# A minibinder for the UPF0336 protein of Rhodococcus trifolii

Target sequence: MHSLVGEHFRMPDFYEVGREKIREFATAVQDAHPAHHTEAGAAELGHDTIIASPTFVSVLGGIALENLFEHVIGDYDPGSLLQIDQGFKIHNQIRVGDRLTSDLYLESFRQLAGSDIIVVKNDITDQNGRPMVTTRTTFMAQTGATIDPALTKVVDDVMARASKSRTRTP

Starting binder: GEREFRLRLKDPEAAKLMRKAAEKNGFAEKQQAGILHRLIKQIYGPDAFEKPPEITLEIEDPEELKKLLKKYGFKVD

Folding the sequences together gives this model.
């Protein structure tokens, strides 16, 4: 088995952001902010449509991940994986009518006795190629009995790469 | 500018609890982002996603996660 790191899967169709789906998601996460529910609420923030919650892209991430694991990796039931790290980087505000495309990358793959650690990057762009959101999700699949004590170090090393040097500070 | 927020579960048992909590609280089994969303707003305030350029919520173990979930009104066992 050769390394799959760098493998890429582009979703073949776009996801069109629906007004009612934004509202359903905001209700499900109990985010009552008016900008996610009414045009008047969004207008208070300067938007002419309701806007997606920051975590809204999780709606399309599940389908994309299932495709990656089924078509590129092939060895895991997505339902058997545990998400141990999940990050969202917001580049631009998602609005009603945006047509979003996902480009998935197997960014890291490490095997340890009893566990596989998998990092997937999802680059989400709109219909004009504009970057909207980048997500990074770290999965763990338990493949053996005892988790290696070094697992924490491996996970920390992987996560350090996700947050390495930006020249800006908070 | 760009903003980043993140959930890190250092103990795999916390990740198992998070998956179960998502289901019990009306999220799809794989939609842990909903719990992350609510926890960030509860812990850091209603404008948390608009203030700092980076927020990381790091949870040490399942007992810490369970306490947070109970504190903020999530259903847990």
């Amino acid at each position: 088995m050769h390394s799959l790191v760098g493998e890429h899967f582009r979703m073949p169709d776009f996801y069109e952001v629906g007004r009612e789906k934004i509202r359903e998601f905001a209700t499900a996460v109990q985010d009552a902010h008016p900008a996610h529910h009414t045009e008047a609420g969004a207008a208070e923030l300067g938007h002419d449509t309701i806007i997606a919650s920051p975590t809204f892209v999780s709606v399309l991430g599940g389908i994309a991940l299932e495709n990656l694991f089924e078509h590129v990796i092939g060895d895991y039931d997505p339902g058997s994986l545990l998400q141990i790290d999940q990050g969202f980087k917001i580049h631009n505000q998602i609005r009603v009518g945006d047509r979003l495309t996902s480009d998935l990358y197997l960014e890291s793959f490490r095997q340890l006795a009893g566990s596989d650690i998998i990092v997937v990057k999802n680059d989400i762009t709109d219909q004009n190629g504009r970057p909207m959101v980048t997500t990074r999700t770290t999965f763990m699949a338990q493949t053996g009995a005892t988790i290696d004590p070094a697992l924490t170090k491996v996970v920390d090393d992987v996560m350090a790469r996700a947050s390495k040097s930006r020249t800006r500070t908070p | 500018g760009e903003r980043e927020f993140r959930l890190r579960l250092k103990d795999p048992e916390a990740a198992k609890l998070m998956r179960k909590a998502a289901e019990k609280n009306g999220f799809a089994e794989k939609q842990q982002a909903g719990i992350l969303h609510r926890l960030i707003k509860q812990i850091y305030g209603p404008d948390a996603f608009e203030k700092p350029p980076e927020i990381t919520l790091e949870i040490e173990d399942p007992e810490e996660l369970k306490k947070l979930l109970k504190k903020y009104g999530f259903k847990v066992d």

The structures and outcomes below are computed with a structural model and, though plausible, have not been confirmed by measurement.

## The first strand and the second helix

Trial 1 makes Phe5→Leu/Leu7→Gln/Phe49→Leu in the binder, and predicted affinity falls sharply. In the starting design, Phe5 rests against the target's Pro54, Thr55, Phe88 and Ile90, Phe49 also meets Pro54, and Leu7 pairs backbones with target Gln86. The variant cannot be placed reliably, perhaps because the hydrophobic patch loses both rings at once.

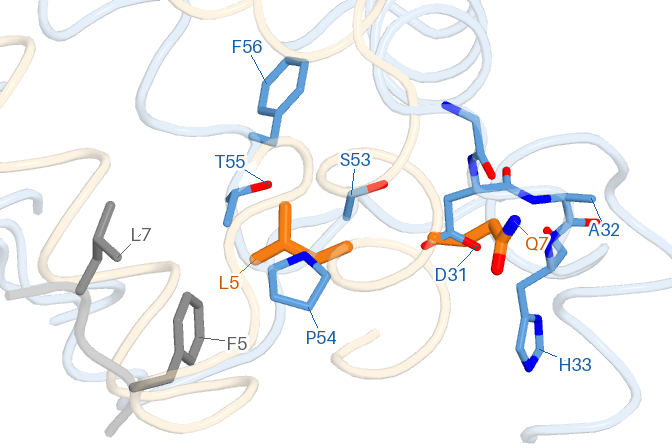
Phe5→Leu and Leu7→Gln laid onto the earlier pose near target Pro54 and Thr55, with old side chains gray, new ones orange and target residues blue. These views use one predicted model apiece and draw its polar contacts as dashes; the discussion ignores those that don't recur across predictions.

With Gln31→Asn/His37→Gln/Lys41→Arg in trial 2, predicted affinity rises, and the variant becomes the running best. In the second helix, Gln37 keeps the histidine's hydrogen bonds to target Asp31 and Thr55 and adds one to the Thr55 backbone. Arg41 preserves the salt bridge to Asp31 while reaching the target's His33 and His36. This richer polar network may outweigh the bond to target Ser58 that Asn31 gives up.

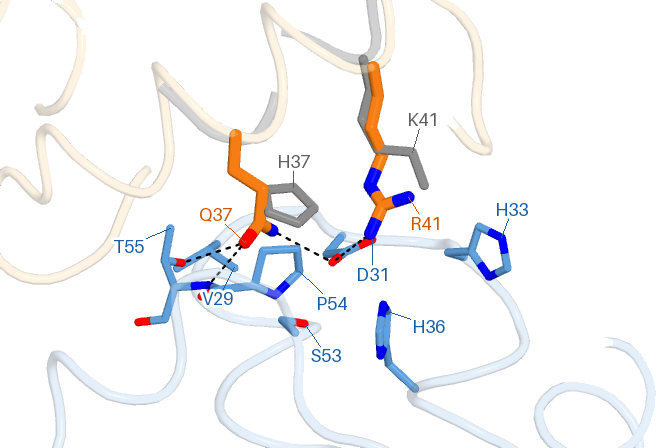
His37→Gln and Lys41→Arg beside target Asp31, His33, His36 and Thr55.

Trial 3 brings Leu7→His/Lys10→Thr/Pro12→Tyr/Ala33→Ser, and predicted affinity drops steeply. The original residues met the target at Gln86, Thr152, Met140 and Phe88, respectively. No dependable pose emerges, so the cause cannot be located.

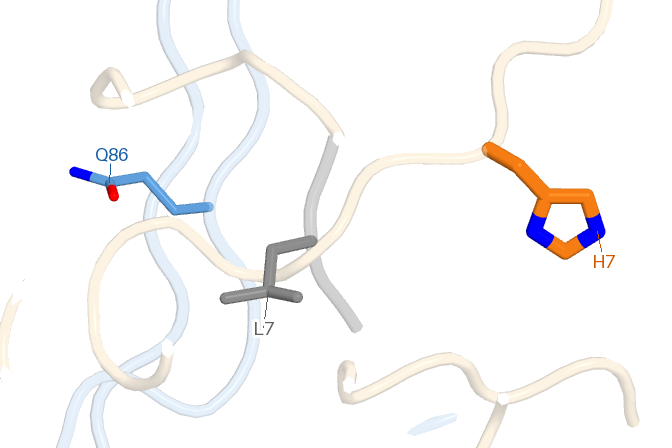
Leu7→His laid onto the earlier pose beside target Gln86.

Predicted affinity falls heavily under trial 4's Arg3→Asn/Arg6→Leu/Arg8→Ala/Gln37→Glu. Arg6 and Arg8 both formed salt bridges with target Asp85, which neutral replacements cannot do, and Glu37 puts a negative charge where glutamine bonded to target Asp31. The binder shifts, and its Phe5 loses most of its packing. Charge mismatch is a plausible cause.

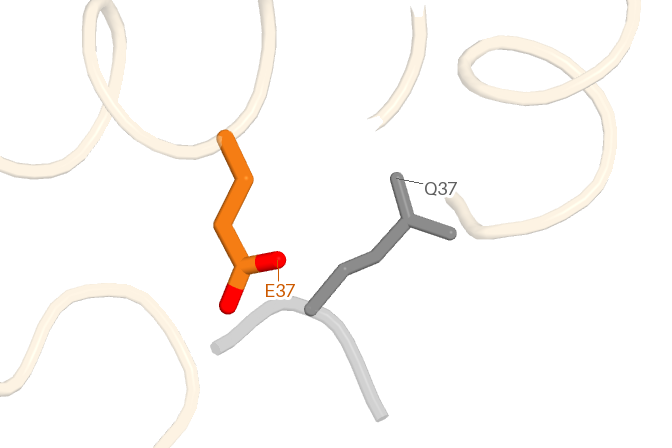
Gln37→Glu with the old binder laid onto the new pose and no target residue near enough to draw.

Trial 5, Gly34→Gln/Arg38→Gln, lowers predicted affinity. Gln34 gains contact with target Val29, while Gln38 bonds to the backbone of target Gln30, the arginine's former partner. Binder Asn25 loses its own bond to Gln30, but these small exchanges do not clearly explain the fall.

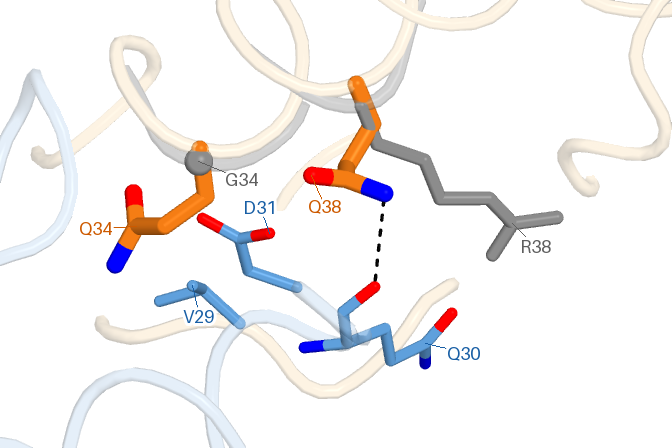
Arg38→Gln and Gly34→Gln beside target Val29, Gln30 and Asp31.

## The hydrophobic patch and the flanking loops

In trial 6, Glu2→His/Phe5→Gln/Lys16→Leu sends predicted affinity far down. Gln5 retains the backbone bond to target Phe88 but none of the ring's packing, which suggests that strand pairing alone is insufficient. His2 and Leu16 stay in contact, though their predecessors' hydrogen bonds to target His91 and Gln142 disappear.

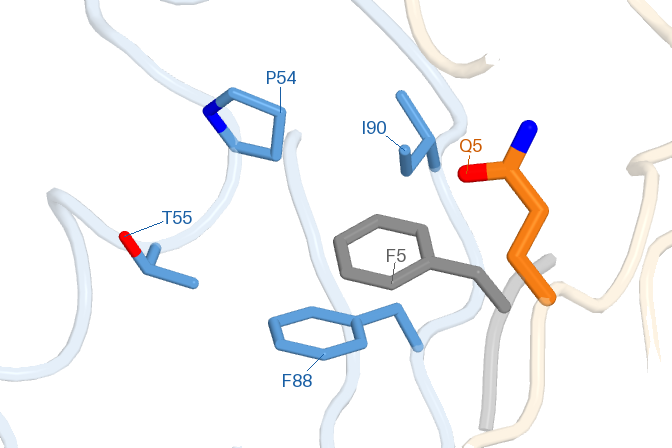
Phe5→Gln among target Pro54, Thr55, Phe88 and Ile90.

Trial 7 introduces Phe27→Leu/Ala28→Gly/Arg38→Phe, and predicted affinity falls. In the binder's loop, Phe27 covered target Val29 and Gln30, whereas Leu27 meets only target Ala28. Phe38 lies against Gln30 but cannot hydrogen-bond as arginine did, and Gly28 may loosen the loop.

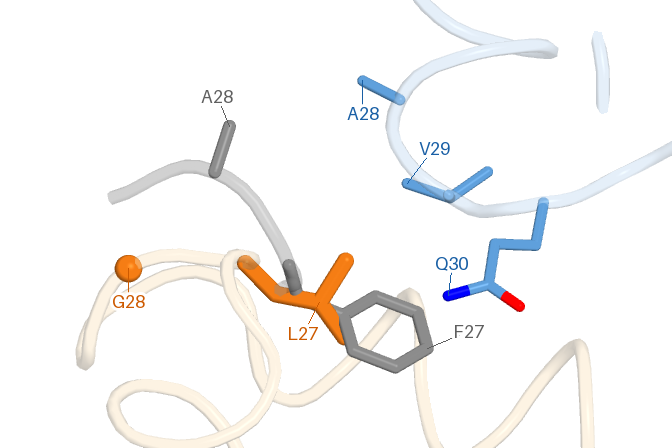
Phe27→Leu and Ala28→Gly beside target Ala28, Val29 and Gln30.

A large fall in predicted affinity follows Pro12→Asn/Asp47→Leu in trial 8. Asn12 still touches target Met140, but Leu47 loses the aspartate's hydrogen bond to target His33. The binder moves, drawing its Phe5 away from target Thr55 and Phe88. Proline's rigidity may have helped position the first helix.

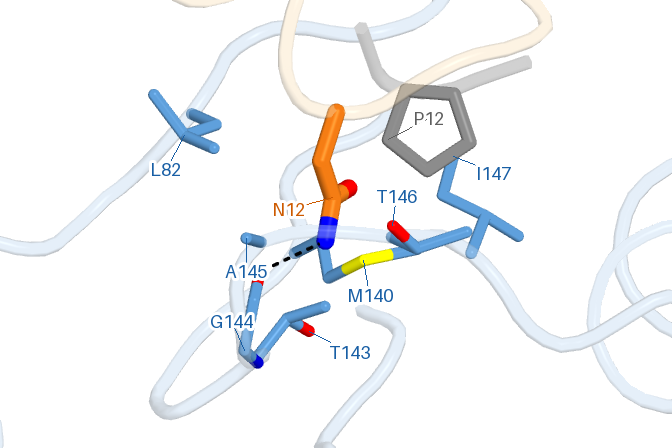
Pro12→Asn near target Leu82, Met140 and Ile147.

For trial 9, Glu2→Lys/Arg3→Ser/Phe5→Trp/Lys10→His, predicted affinity declines. Trp5 keeps target Thr55 and Phe88 but misses Pro54 and Ile90, so the larger ring seems a poorer fit. Ser3 preserves strand pairing, while Lys2 and His10 lose hydrogen bonds to target His91 and Thr152.

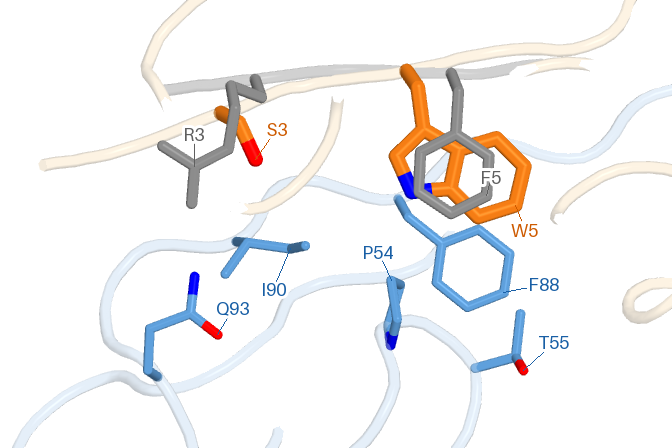
Phe5→Trp and Arg3→Ser near target Pro54, Thr55, Phe88 and Ile90.

## The periphery and the central strand

Trial 10 makes Pro52→Phe/Glu58→Thr, and predicted affinity rises, so both mutations join the running best. Neither new residue holds a lasting contact with the target. Glu58, on the binder's second strand, sat near target Asp156, and a neutral threonine plausibly relieves that repulsion. Binder Arg8 loses its salt bridge to Asp156, which thus appears dispensable.

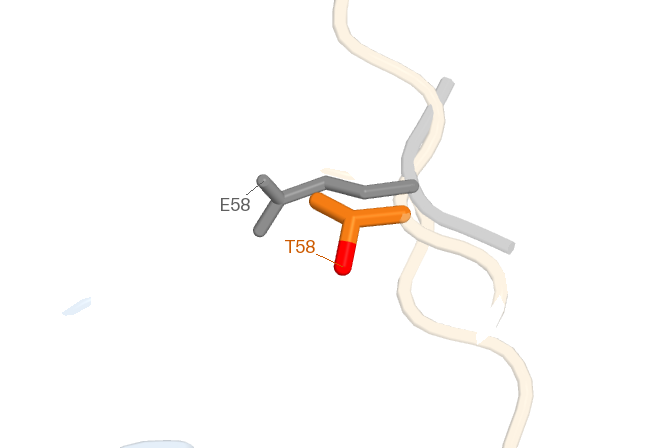
Glu58→Thr, with no target residue near enough to draw.

With Glu4→Tyr/Phe5→Glu/Gly34→Ile in trial 11, predicted affinity falls sharply. Glu4 lay against target Lys89, and Gly34 grazed target Val29. The model finds no trustworthy pose, but a carboxylate replacing Phe5 in a largely hydrophobic patch is likely to be costly.

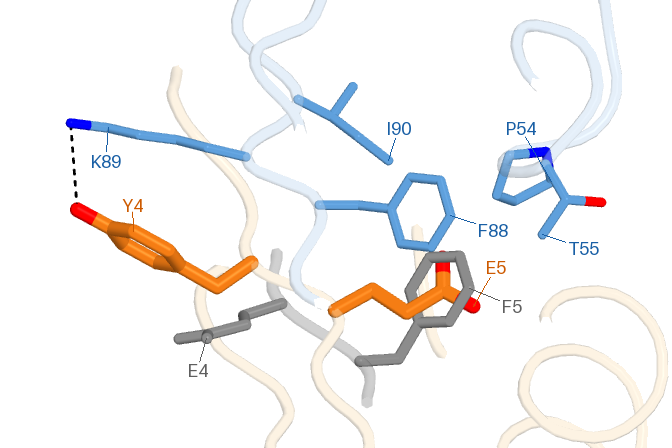
Phe5→Glu and Glu4→Tyr near target Pro54, Phe88, Lys89 and Ile90.

Predicted affinity rises in trial 12 with Ala28→Ser/Gln32→Ser/Gln42→Lys/Glu54→Tyr, giving a new running best. Ser32 only brushes target Gln83, and the other new residues make no persistent contact. Binder Arg38 now nestles against target Gln30 and bonds to its backbone, but the contacts do not show which mutation helps.

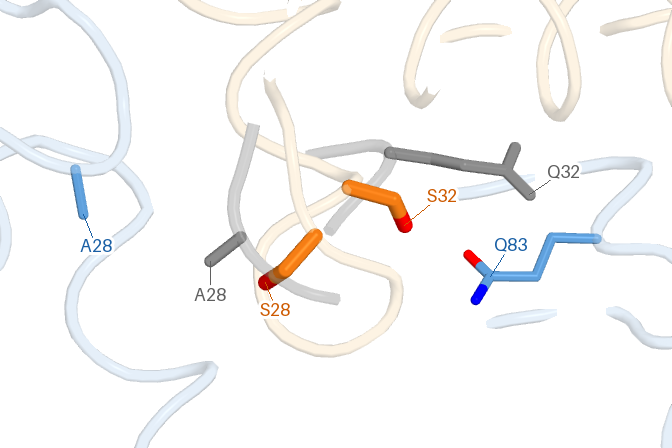
Gln32→Ser and Ala28→Ser near target Gln83 and Ala28.

## The surface around target Asp31 and Pro54

Trial 13, Phe5→Val/Pro12→Trp/Gln37→Thr, brings a steep fall in predicted affinity. Val5 keeps its backbone bond but appears too short to fill the patch. Thr37 still bonds to target Thr55, but no longer to its backbone or to target Asp31. Trp12's added contacts with target Leu82 and Gln142 do not compensate.

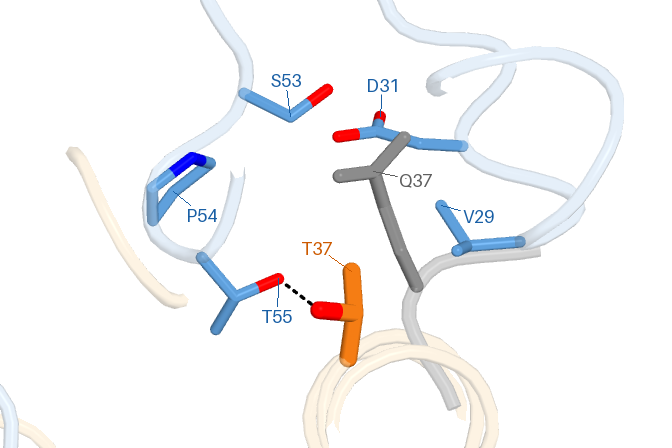
Gln37→Thr beside target Asp31, Pro54 and Thr55.

Under Glu2→Phe/Leu9→Ser/Phe27→Ile/Phe49→Leu in trial 14, predicted affinity drops heavily. Ile27 and Leu49 keep their predecessors' partners. Ser9, however, loses leucine's hydrophobic contact with target Ile84, and Phe2 cannot hydrogen-bond to target His91. Binder Arg19 also releases the backbone of target Gly79 and Leu81, so both ends of the paired strand may be weakened.

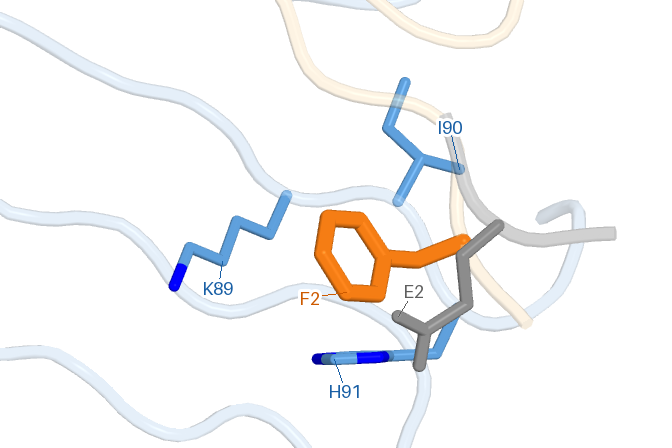
Glu2→Phe near target Lys89 and His91, with the old binder laid onto the new pose.

Trial 15 carries Leu7→Asn/Leu36→Asn/Arg41→Leu/Asp47→Tyr, and predicted affinity falls a long way. Leu41 touches target Asp31 without arginine's salt bridge or its bond to target His36, and Tyr47 trades a hydrogen bond to target His33 for packing. Nonpolar contact seems a poor substitute here. Asn7 keeps its backbone bond, though the new asparagines may also unsettle the binder's core.

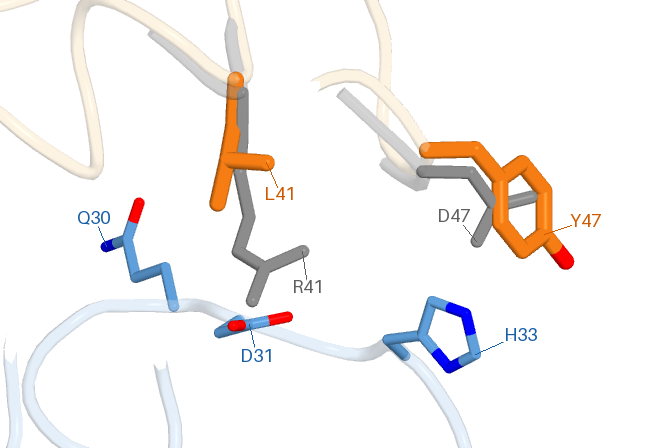
Arg41→Leu and Asp47→Tyr near target Asp31 and His33, with the old binder laid onto the new pose.

In trial 16, Arg6→Lys/Arg19→Ile/Gln37→Thr/Arg38→Leu lowers predicted affinity. Each mutation removes a polar link to the target: Lys6 to Asp85, Ile19 to the Gly79 and Leu81 backbone, Thr37 to Asp31, and Leu38 to Gln30. Long side chains with polar tips probably suit these sites better.

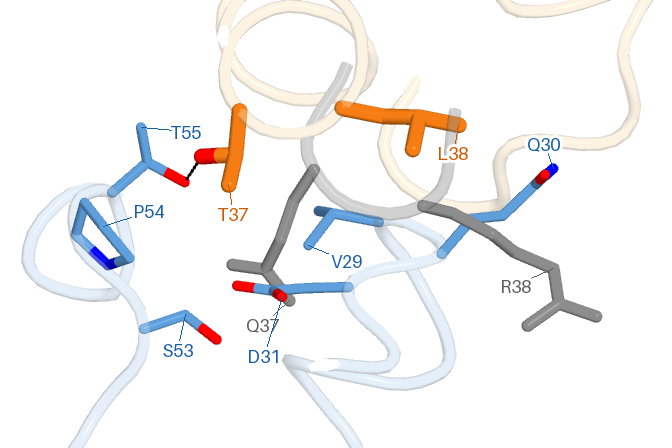
Gln37→Thr and Arg38→Leu near target Gln30, Asp31 and Thr55.

Predicted affinity falls sharply with trial 17's Phe27→Leu/Gln37→His/Arg38→Ala. The restored His37 packs broadly and bonds to target Asp31 and Thr55, but lacks glutamine's bond to the Thr55 backbone. Leu27 and Ala38 both largely let go of target Gln30, which may contribute to the loss.

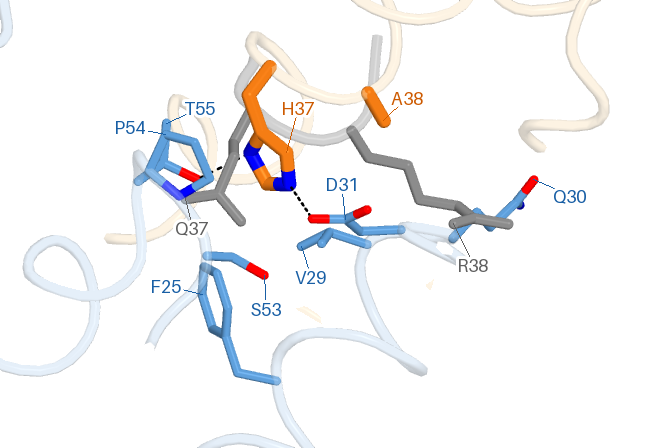
Gln37→His and Arg38→Ala near target Gln30, Asp31 and Thr55, with the old binder laid onto the new pose.

Trial 18 makes Phe5→Tyr/Phe49→Asn, and predicted affinity falls. Tyr5 keeps target Pro54 and Ile90 but no longer packs against Thr55 or Phe88, perhaps because its hydroxyl displaces the ring. Asn49 still touches Pro54, though with a smaller, polar surface.

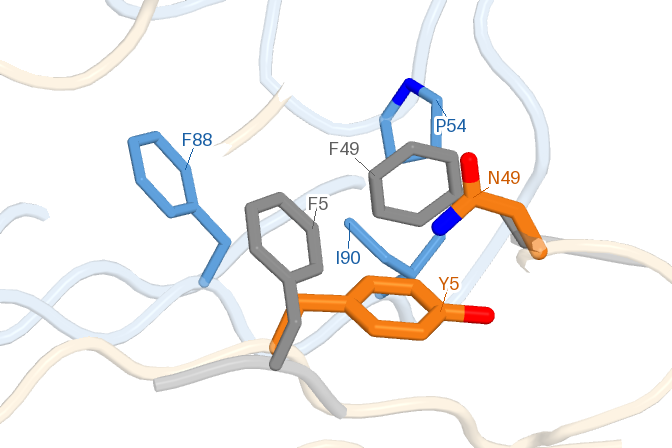
Phe5→Tyr and Phe49→Asn near target Pro54, Phe88 and Ile90, with the old binder laid onto the new pose.

## What the target wants from a binder

The best design is that of trial 12, which also carries the mutations of trials 2 and 10. Its predicted affinity is far above the starting design's, and its interface is modelled with confidence.

Final binder: GEREFRLRLKDPEAAKLMRKAAEKNGFSEKNSAGILQRLIRKIYGPDAFEKFPYITLTIEDPEELKKLLKKYGFKVD

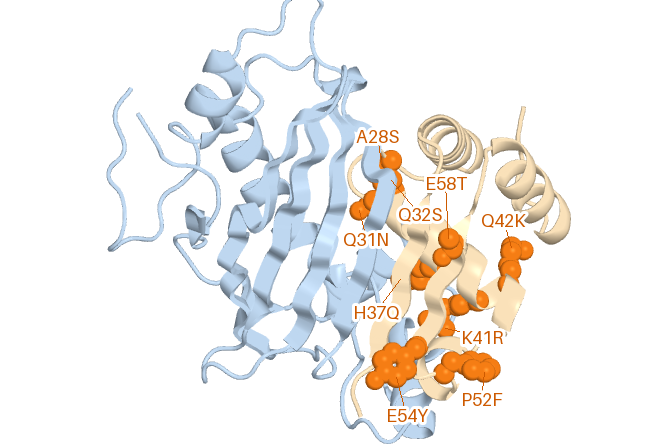
The final complex, with the target pale blue, the binder pale orange and side chains that differ from the start as orange spheres.

The predictions favor a binder strand paired with the target's Ile84 to Ile90. Binder Phe5 fills the patch formed by target Pro54, Thr55, Phe88 and Ile90, with Phe49 alongside. Every variant replacing Phe5 loses predicted affinity, the aromatic ones least, although each also carries other mutations. Along the same strand, the model favors hydrophobic Leu9 against target Ile84, Arg6 and Arg8 facing target Asp85, and Glu2 bonding to target His91.

Beside the strand, the predictions favor polar partners: binder Gln37 for target Asp31 and Thr55, Arg41 for target Asp31 and His36, and Asp47 for target His33. Binder Phe27 and Arg38 hold target Gln30, while Pro12 meets target Met140 and Arg19 bonds to the target backbone at Gly79 and Leu81.

The predictions disfavor small or polar residues at binder position 5, hydrophobic replacements for these hydrogen-bonding side chains, and acidic groups close to target Asp31 or Asp156.